# Mutating a nanobody against a BrnT family toxin

The target is a BrnT family toxin from Actinomycetes, possibly a single domain of it.

Target sequence: MYRELVWTEASEEHIARHSVRPDQVEDAVNGRPVLALRGRHDTTEVYGATADGRHLVVILAPALDGRWYVVTARDMTSNERRAFRRKGR

Starting nanobody binder, numbered sequentially rather than by an antibody scheme: EVKLVESGGGLVQPGGSLRLSCAASGFTSDFNVMGWYRQTPGKQRDLVADISFYGRIKYGDSVKGRFTISRDNTKNTVYLQMNSLKPEDTAVYYCAADDLFEERYLYWGQGTQVTVSS

Modelled complex:
């Protein structure tokens, strides 16, 4: 599934605190393998990997126009990486 | 730290109206969901209504059609207009905020008592 992402200055600055760049988020969200789970308030938690092998969790919030605000991104925990290896597609 | 200040509670007769307000400060971004929960003694807090920064509104089943939530993003303030109040609406009403930059849980105000009685 392809997701069109919406970036704000706040979200870019926030993910930079985790040393995450927007291109890495685009890779993780729209690449393979990927695992998407429902989060709170209709958000989507997207688990994916970057081209250089970094494992990210990306939180997306639905925009009314069908696009997705990038709320935040961080590295997966060890438990999350194990689940991702089993369930990612 | 997010801080929430509620106002507008009180005593009202059945069929009456009240308007609750909640002003928030301390958000690190616009990415938040604000709303109202209510609690009666011995029960858990139940969602009354919430409204997200991206325009999604959700109501509890028992208040649909009677309560209206709105927000003023320039003041970080959320409002709950409560119409056609019933005795079963009697509760402590808590403002709540969820900062979506954090993975934790809701921030809570101190609560305001709403009493619907003759």
């Amino acid at each position: 599934m392809y997701r069109e992402l919406v970036w704000t200055e706040a979200s870019e600055e926030h993910i930079a605190r985790h040393s995450v760049r927007p291109d890495q988020v685009e890779d993780a969200v729209n690449g393979r393998p990927v695992l998407a789970l429902r989060g709170r308030h209709d958000t989507t938690e997207v688990y994916g990997a970057t081209a250089d092998g970094r494992h990210l969790v990306v939180i997306l919030a639905p925009a009314l126009d069908g696009r997705w605000y990038v709320v935040t991104a961080r590295d997966m925990t060890s438990n999350e990486r194990r689940a991702f290896r089993r369930k990612g597609r | 730290e997010v801080k929430l200040v509620e106002s507008g509670g009180g005593l009202v007769q059945p069929g009456g109206s009240l308007r609750l307000s909640c002003a928030a400060s301390g958000f690190t971004s616009d990415f938040n969901v604000m709303g109202w929960y209510r609690q009666t003694p011995g029960k858990q807090r139940d969602l009354v209504a919430d409204i997200s920064f991206y325009g999604r509104i959700k109501y509890g089943d028992s208040v649909k059609g009677r309560f209206t939530i709105s927000r003023d993003n320039t003041k970080n303030t959320v409002y709950l207009q409560m119409n056609s109040l019933k005795p079963e609406d009697t509760a402590v009403y808590y403002c709540a905020a969820d900062d979506l930059f954090e993975e934790r849980y809701l921030y809570w105000g101190q609560g305001t008592q709403v009493t619907v009685s003759s």

All structures and binding effects described here are computed predictions, and none has been measured.

## Step 1: leucine 100 to tyrosine, phenylalanine 101 to methionine

This pair is predicted to be severely damaging compared with the starting design, our first reference. In that design's CDR3 loop, Leu100 lies against target Arg40, and Phe101 against target His14 and Val71. The mutant cannot be placed reliably on the target. Extra bulk at 100 or the loss of a ring at 101 could be responsible. Mutations carry forward only when they improve on the reference, so both are dropped.

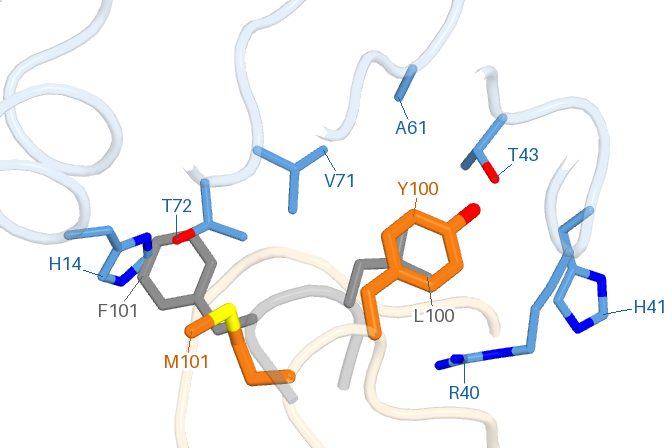
Leucine 100 to tyrosine and phenylalanine 101 to methionine, with old side chains gray, new ones orange, and target residues, including His14, Arg40 and Val71, blue. Throughout, dashed lines are the polar contacts of just the one model drawn; only those that persist from model to model count as bonds in the text.

## Step 2: leucine 100 to methionine, leucine 106 to isoleucine

Predicted binding is reduced. Binder Leu100 touches target Arg40, whereas binder Leu106 has no lasting contact, and the mutant's binding position is uncertain. Methionine may fit less snugly than branched leucine, though an indirect effect from 106 is also possible.

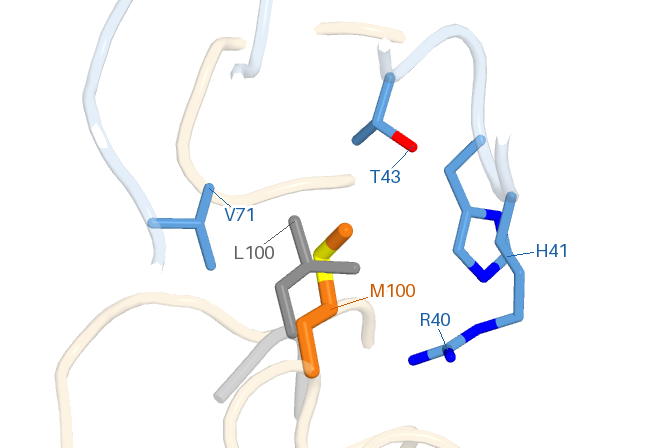
Leucine 100 to methionine, beside target Arg40, His41 and Thr43.

## Step 3: arginine 56 to asparagine, leucine 100 to glycine

By the model, this variant is far less likely to bind. Arg56, in the binder's CDR2, forms a salt bridge with target Asp42 and a hydrogen bond with target His41. Asparagine lacks the charge for that bridge, and glycine leaves no side chain to meet target Arg40. Either loss might explain why no dependable complex emerges.

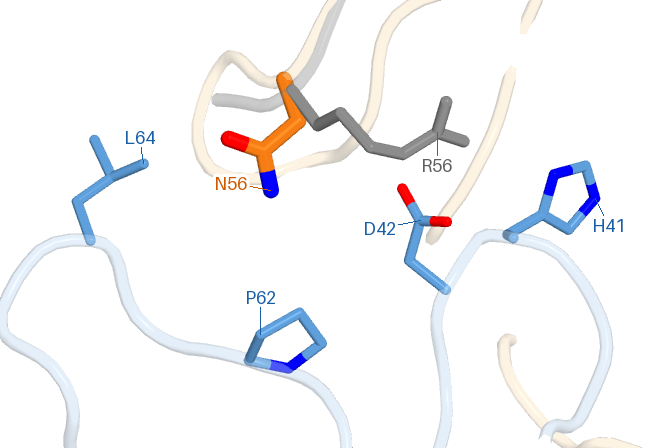
Arginine 56 to asparagine, overlaid on the reference pose near target His41 and Asp42.

## Step 4: aspartate 99 to asparagine, phenylalanine 101 to tyrosine, glutamate 103 to aspartate

Predicted binding is greatly improved, and this variant becomes the reference. Binder Asn99 keeps the backbone hydrogen bond to target Arg40. The ring at 101 still meets target His14 but trades Val71 for Thr72, a polar neighbour that may suit tyrosine. The shorter Asp103 gives up a salt bridge with target Arg74 and only grazes Arg40.

Elsewhere, binder Phe31 gains contact with target Ala10 and Val70, and binder Leu100 with target Thr43. The loops may be settling more closely, but no single mutation can take the credit.

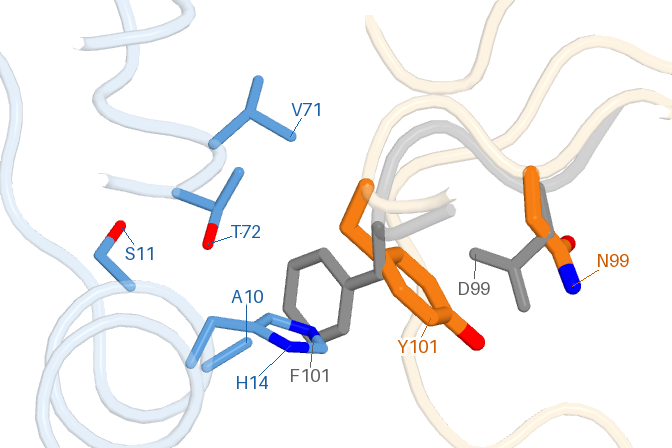
Phenylalanine 101 to tyrosine and aspartate 99 to asparagine, with target His14, Val71 and Thr72.

## Step 5: threonine 28 to tyrosine, arginine 104 to threonine

The model predicts a large reduction in binding. Binder Thr28 brushes target Arg17, while its replacement finds no steady partner. Binder position 104 skims target Arg40 both before and after. These marginal contacts do not explain so large an effect.

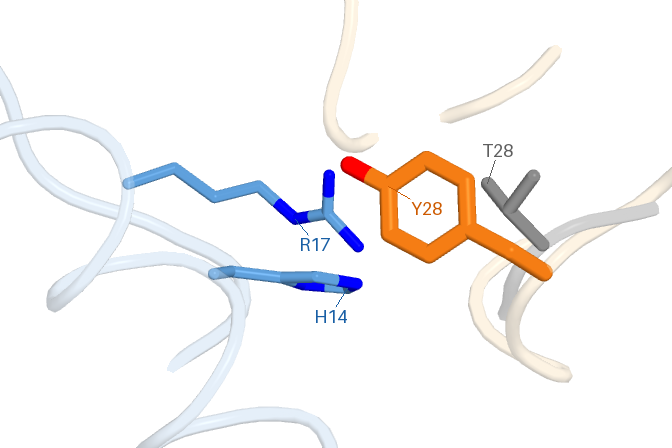
Threonine 28 to tyrosine, near target His14 and Arg17.

## Step 6: phenylalanine 31 to isoleucine, leucine 100 to valine

Together these are predicted to be very damaging. Phe31, in the binder's CDR1, nestles among target Ala10, Ser11, His14, Val70 and Val71, while binder Leu100 rests on target His41 and Thr43. The mutant has no well-defined placement. Both replacements are smaller and branch close to the backbone, so they may have an unsuitable shape despite remaining hydrophobic.

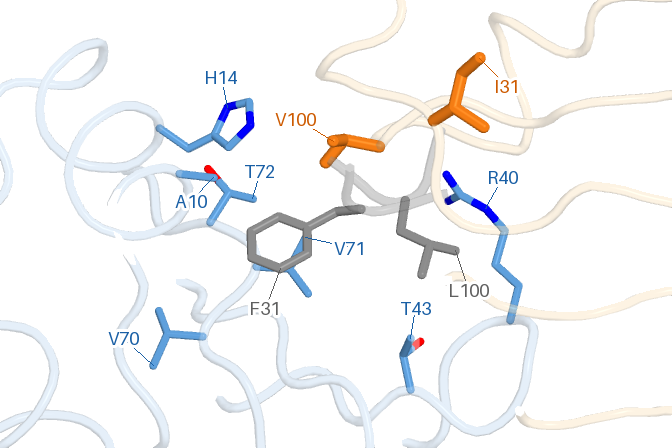
Phenylalanine 31 to isoleucine and leucine 100 to valine, overlaid on the reference pose with target Ala10, His14, Thr43 and Val71.

## Step 7: aspartate 50 to serine, tyrosine 54 to phenylalanine

Binding becomes much less likely, by the model. Binder Tyr54 hydrogen-bonds to the backbone of target His41 and leans on Ala61 and Pro62; binder Asp50 hardly reaches His41. Phenylalanine keeps the ring but lacks the hydroxyl, suggesting a lost hydrogen bond. However, the mutant's geometry is unresolved, and Ser50 may contribute.

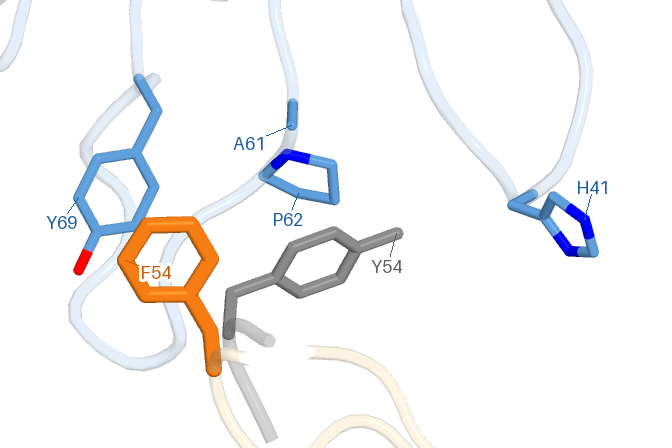
Tyrosine 54 to phenylalanine, superimposed on the reference pose beside target His41, Ala61 and Pro62.

## Step 8: asparagine 99 to aspartate, tyrosine 101 to leucine, aspartate 103 to glutamine

Predicted binding falls sharply. Locally, little seems lost: binder Asp99 and Gln103 make backbone hydrogen bonds to target Arg40, and binder Leu101 keeps target His14 and Thr72 while adding Val71. Farther away, binder Phe31 and Leu100 lose target Val70 and Thr43, respectively. Both contacts appeared in step 4, so the closer fit may be partly undone.

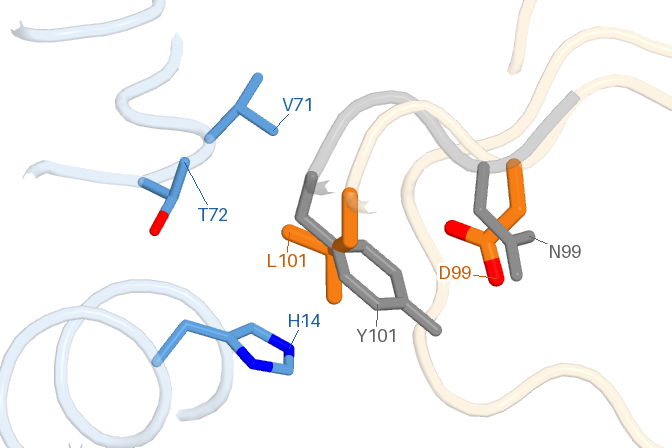
Tyrosine 101 to leucine and asparagine 99 to aspartate, with target His14, Val71 and Thr72.

## Step 9: valine 33 to lysine, asparagine 99 to tyrosine, aspartate 103 to glutamine

This combination is predicted to be highly damaging. Binder Val33 sits against target His41, while binder Asn99 bonds to target Arg40 through the backbone and Asp103 lies at its edge. No convincing arrangement is found for the mutant. A long, charged lysine or a bulky tyrosine could crowd this target region.

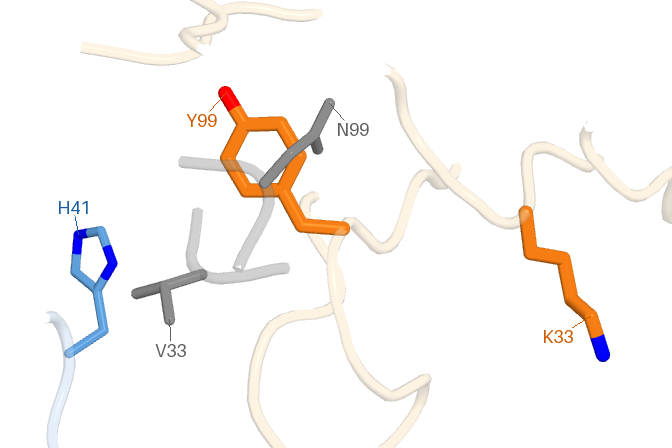
Asparagine 99 to tyrosine and valine 33 to lysine, with target His41.

## Step 10: tyrosine 54 to methionine, glutamate 102 to alanine

The model finds this variant far less likely to bind and cannot position it with confidence. Methionine offers neither the ring nor the hydroxyl that binder Tyr54 presents to target Ala61, Pro62 and His41. Binder Glu102 makes a backbone hydrogen bond to target Arg40, which alanine could in principle keep. Suspicion therefore leans toward 54, without proof.

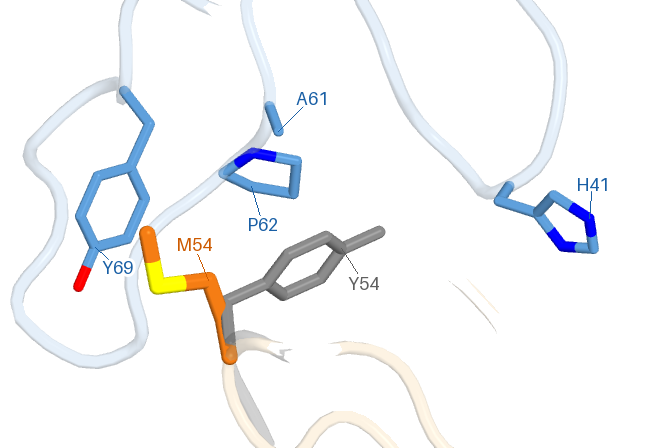
Tyrosine 54 to methionine, overlaid on the reference pose near target His41, Ala61 and Pro62.

## Step 11: tyrosine 101 to leucine, leucine 106 to aspartate

Predicted binding is greatly reduced. The binder loses the ring that meets target His14 and Thr72, and its new contacts are uncertain. Binder Leu106 has no stable target partner, but a charge there might disturb the loop's own packing.

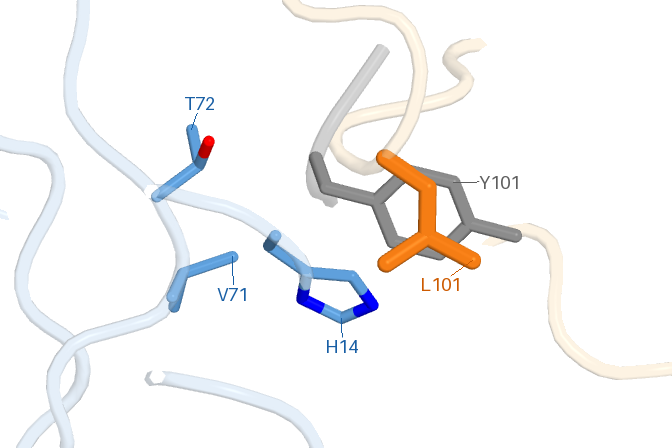
Tyrosine 101 to leucine, beside target His14, Val71 and Thr72.

## Step 12: tyrosine 101 to leucine, aspartate 103 to glutamine

These mutations are predicted to be strongly damaging. Binder Leu101 touches target His14, Val71 and Thr72, and Gln103 gains a hydrogen bond to target Arg40. Yet the other binder loops slip: Phe31 loses target Val70, Phe53 loses target Ala61, and Tyr54 loses its bond to target His41. Local gains can apparently cost contacts elsewhere. Because Asn99 is retained, this pair is harmful even without the third mutation of step 8.

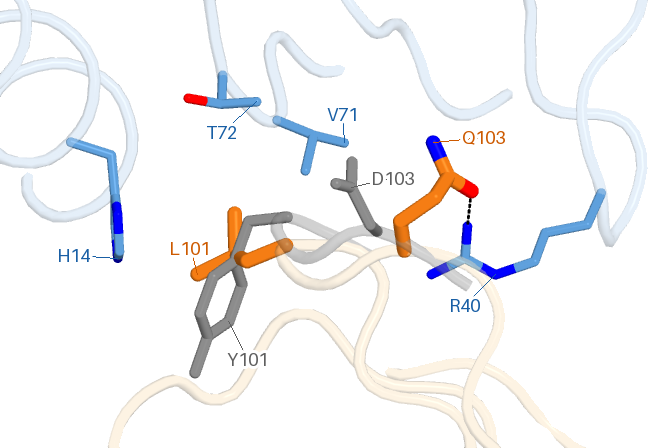
Tyrosine 101 to leucine and aspartate 103 to glutamine, with target His14, Arg40, Val71 and Thr72.

## Step 13: aspartate 30 to threonine, asparagine 99 to isoleucine

By the model, binding is much less likely. Binder Asp30 has no persistent contact, and Asn99 holds target Arg40 by a backbone hydrogen bond. With no trustworthy mutant complex, the contacts explain little, although branched isoleucine might distort the backbone that makes this bond.

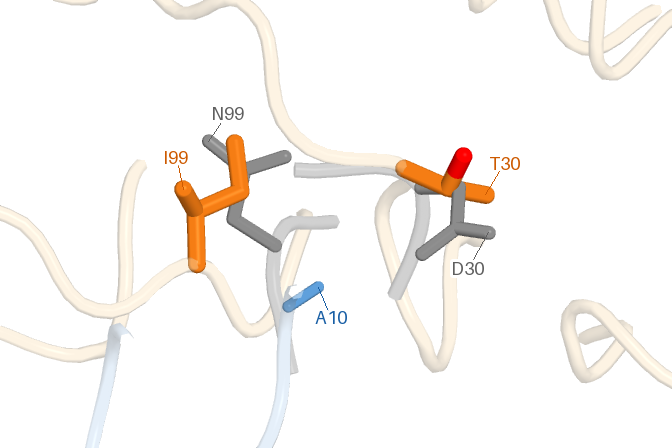
Asparagine 99 to isoleucine and aspartate 30 to threonine, with target Ala10.

## Step 14: serine 29 to glycine, tyrosine 54 to phenylalanine

A steep drop in binding is predicted, and the mutant's orientation is unclear. Each mutation removes a hydroxyl from a hydrogen-bonding binder residue: Ser29 partners target His14, and Tyr54 the backbone of target His41. This echoes step 7, but neither step tests Phe54 alone.

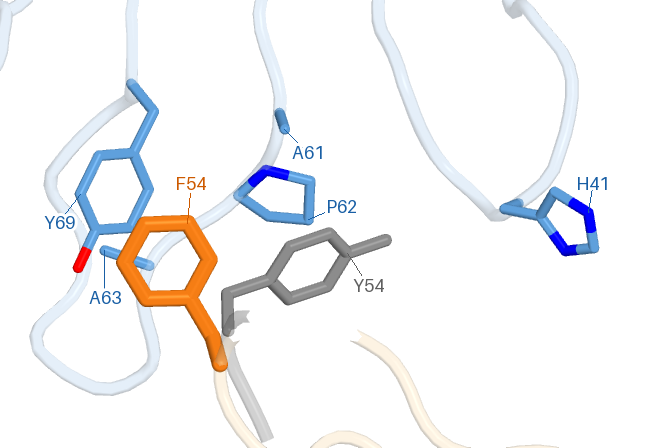
Tyrosine 54 to phenylalanine, laid over the reference pose with target His41, Ala61, Pro62 and Tyr69.

## Step 15: serine 29 to methionine, tyrosine 54 to isoleucine, leucine 100 to isoleucine

The trio is predicted to be severely damaging, with no settled binding mode. The nonpolar side chains at binder positions 29 and 54 cannot reproduce the hydrogen bonds to target His14 and His41. Isoleucine at 100 also moves a branch point beside target His41 and Thr43. Lost polar bonds and altered shape may both matter.

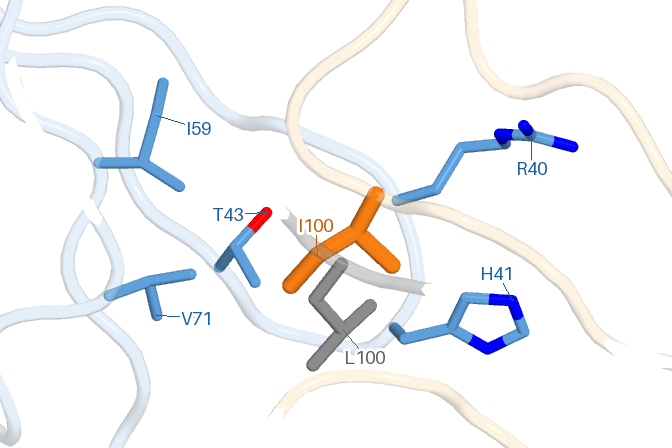
Leucine 100 to isoleucine, near target Arg40, His41 and Thr43.

## Step 16: threonine 28 to serine, phenylalanine 31 to glutamine

This pair is predicted to be advantageous and is carried into the new reference. Binder Gln31 stays against target Ala10 and His14, gives up Ser11, Val70 and Val71, and adds a hydrogen bond to His14. Binder Ser28 lightly brushes target Glu13 and His14 as well as Arg17. A well-placed polar bond to this helix may outweigh broader hydrophobic contact, though the serine's share is unknown.

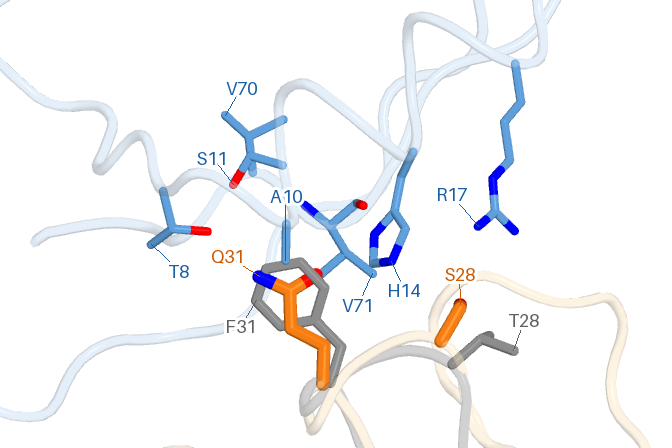
Phenylalanine 31 to glutamine and threonine 28 to serine, with target Ala10, His14 and Arg17.

## Step 17: serine 29 to valine, phenylalanine 53 to isoleucine

Against the updated reference, predicted binding is much reduced. Valine has no hydroxyl to replace that of binder Ser29 at target His14, and isoleucine lacks the flat face that binder Phe53 lays on target Ala61 and Tyr69. Either change could account for the lack of a reliable complex.

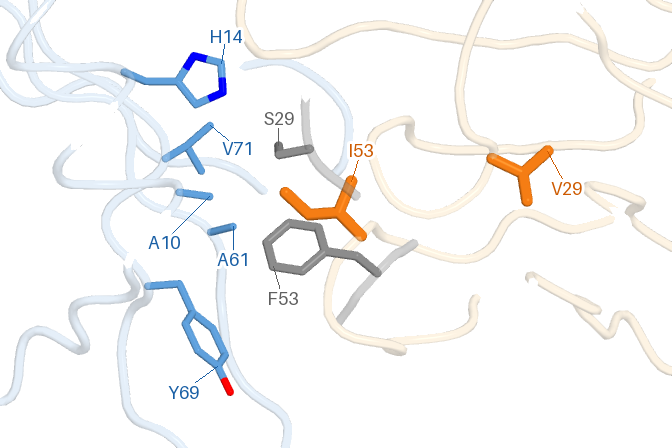
Phenylalanine 53 to isoleucine and serine 29 to valine, with target His14, Ala61 and Tyr69.

## The resulting design

The best design is that of step 16, carrying Ser28, Gln31, Asn99, Tyr101 and Asp103. By the model it is far more likely to bind than the starting nanobody, and its interface is predicted with moderate confidence.

Final sequence: EVKLVESGGGLVQPGGSLRLSCAASGFSSDQNVMGWYRQTPGKQRDLVADISFYGRIKYGDSVKGRFTISRDNTKNTVYLQMNSLKPEDTAVYYCAADNLYEDRYLYWGQGTQVTVSS

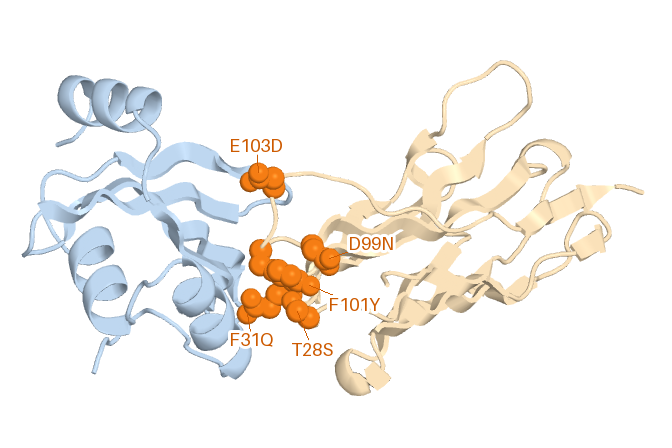
The whole final complex, with the target pale blue, the binder pale orange, and side chains that differ from the start as orange spheres.

## What this target wants from a binder

At the target helix bearing Ala10 and His14, the predictions favor hydrogen-bonding side chains at binder positions 29 and 31, here serine and glutamine, alongside aromatic Tyr101.

Around target Arg40 to Thr43, they favor complementary charges and a preserved loop shape. Binder Asp98 pairs with target Arg40 and hydrogen-bonds to His41, although it is never mutated, and binder Arg56 pairs with target Asp42. Binder Asn99 and Glu102 make backbone hydrogen bonds to Arg40, while Val33, Leu100 and Arg104 of the binder supply packing.

Over target Ala61, Pro62 and Tyr69, they favor the binder's aromatic Phe53 and Tyr54, with the tyrosine also bonding to the backbone of target His41.

The predictions argue against removing the hydroxyls at binder positions 29 and 54, replacing Leu100, putting bulky residues at 99, or combining Leu101 with Gln103. Every step changes several residues at once, so these single-position preferences remain inferences.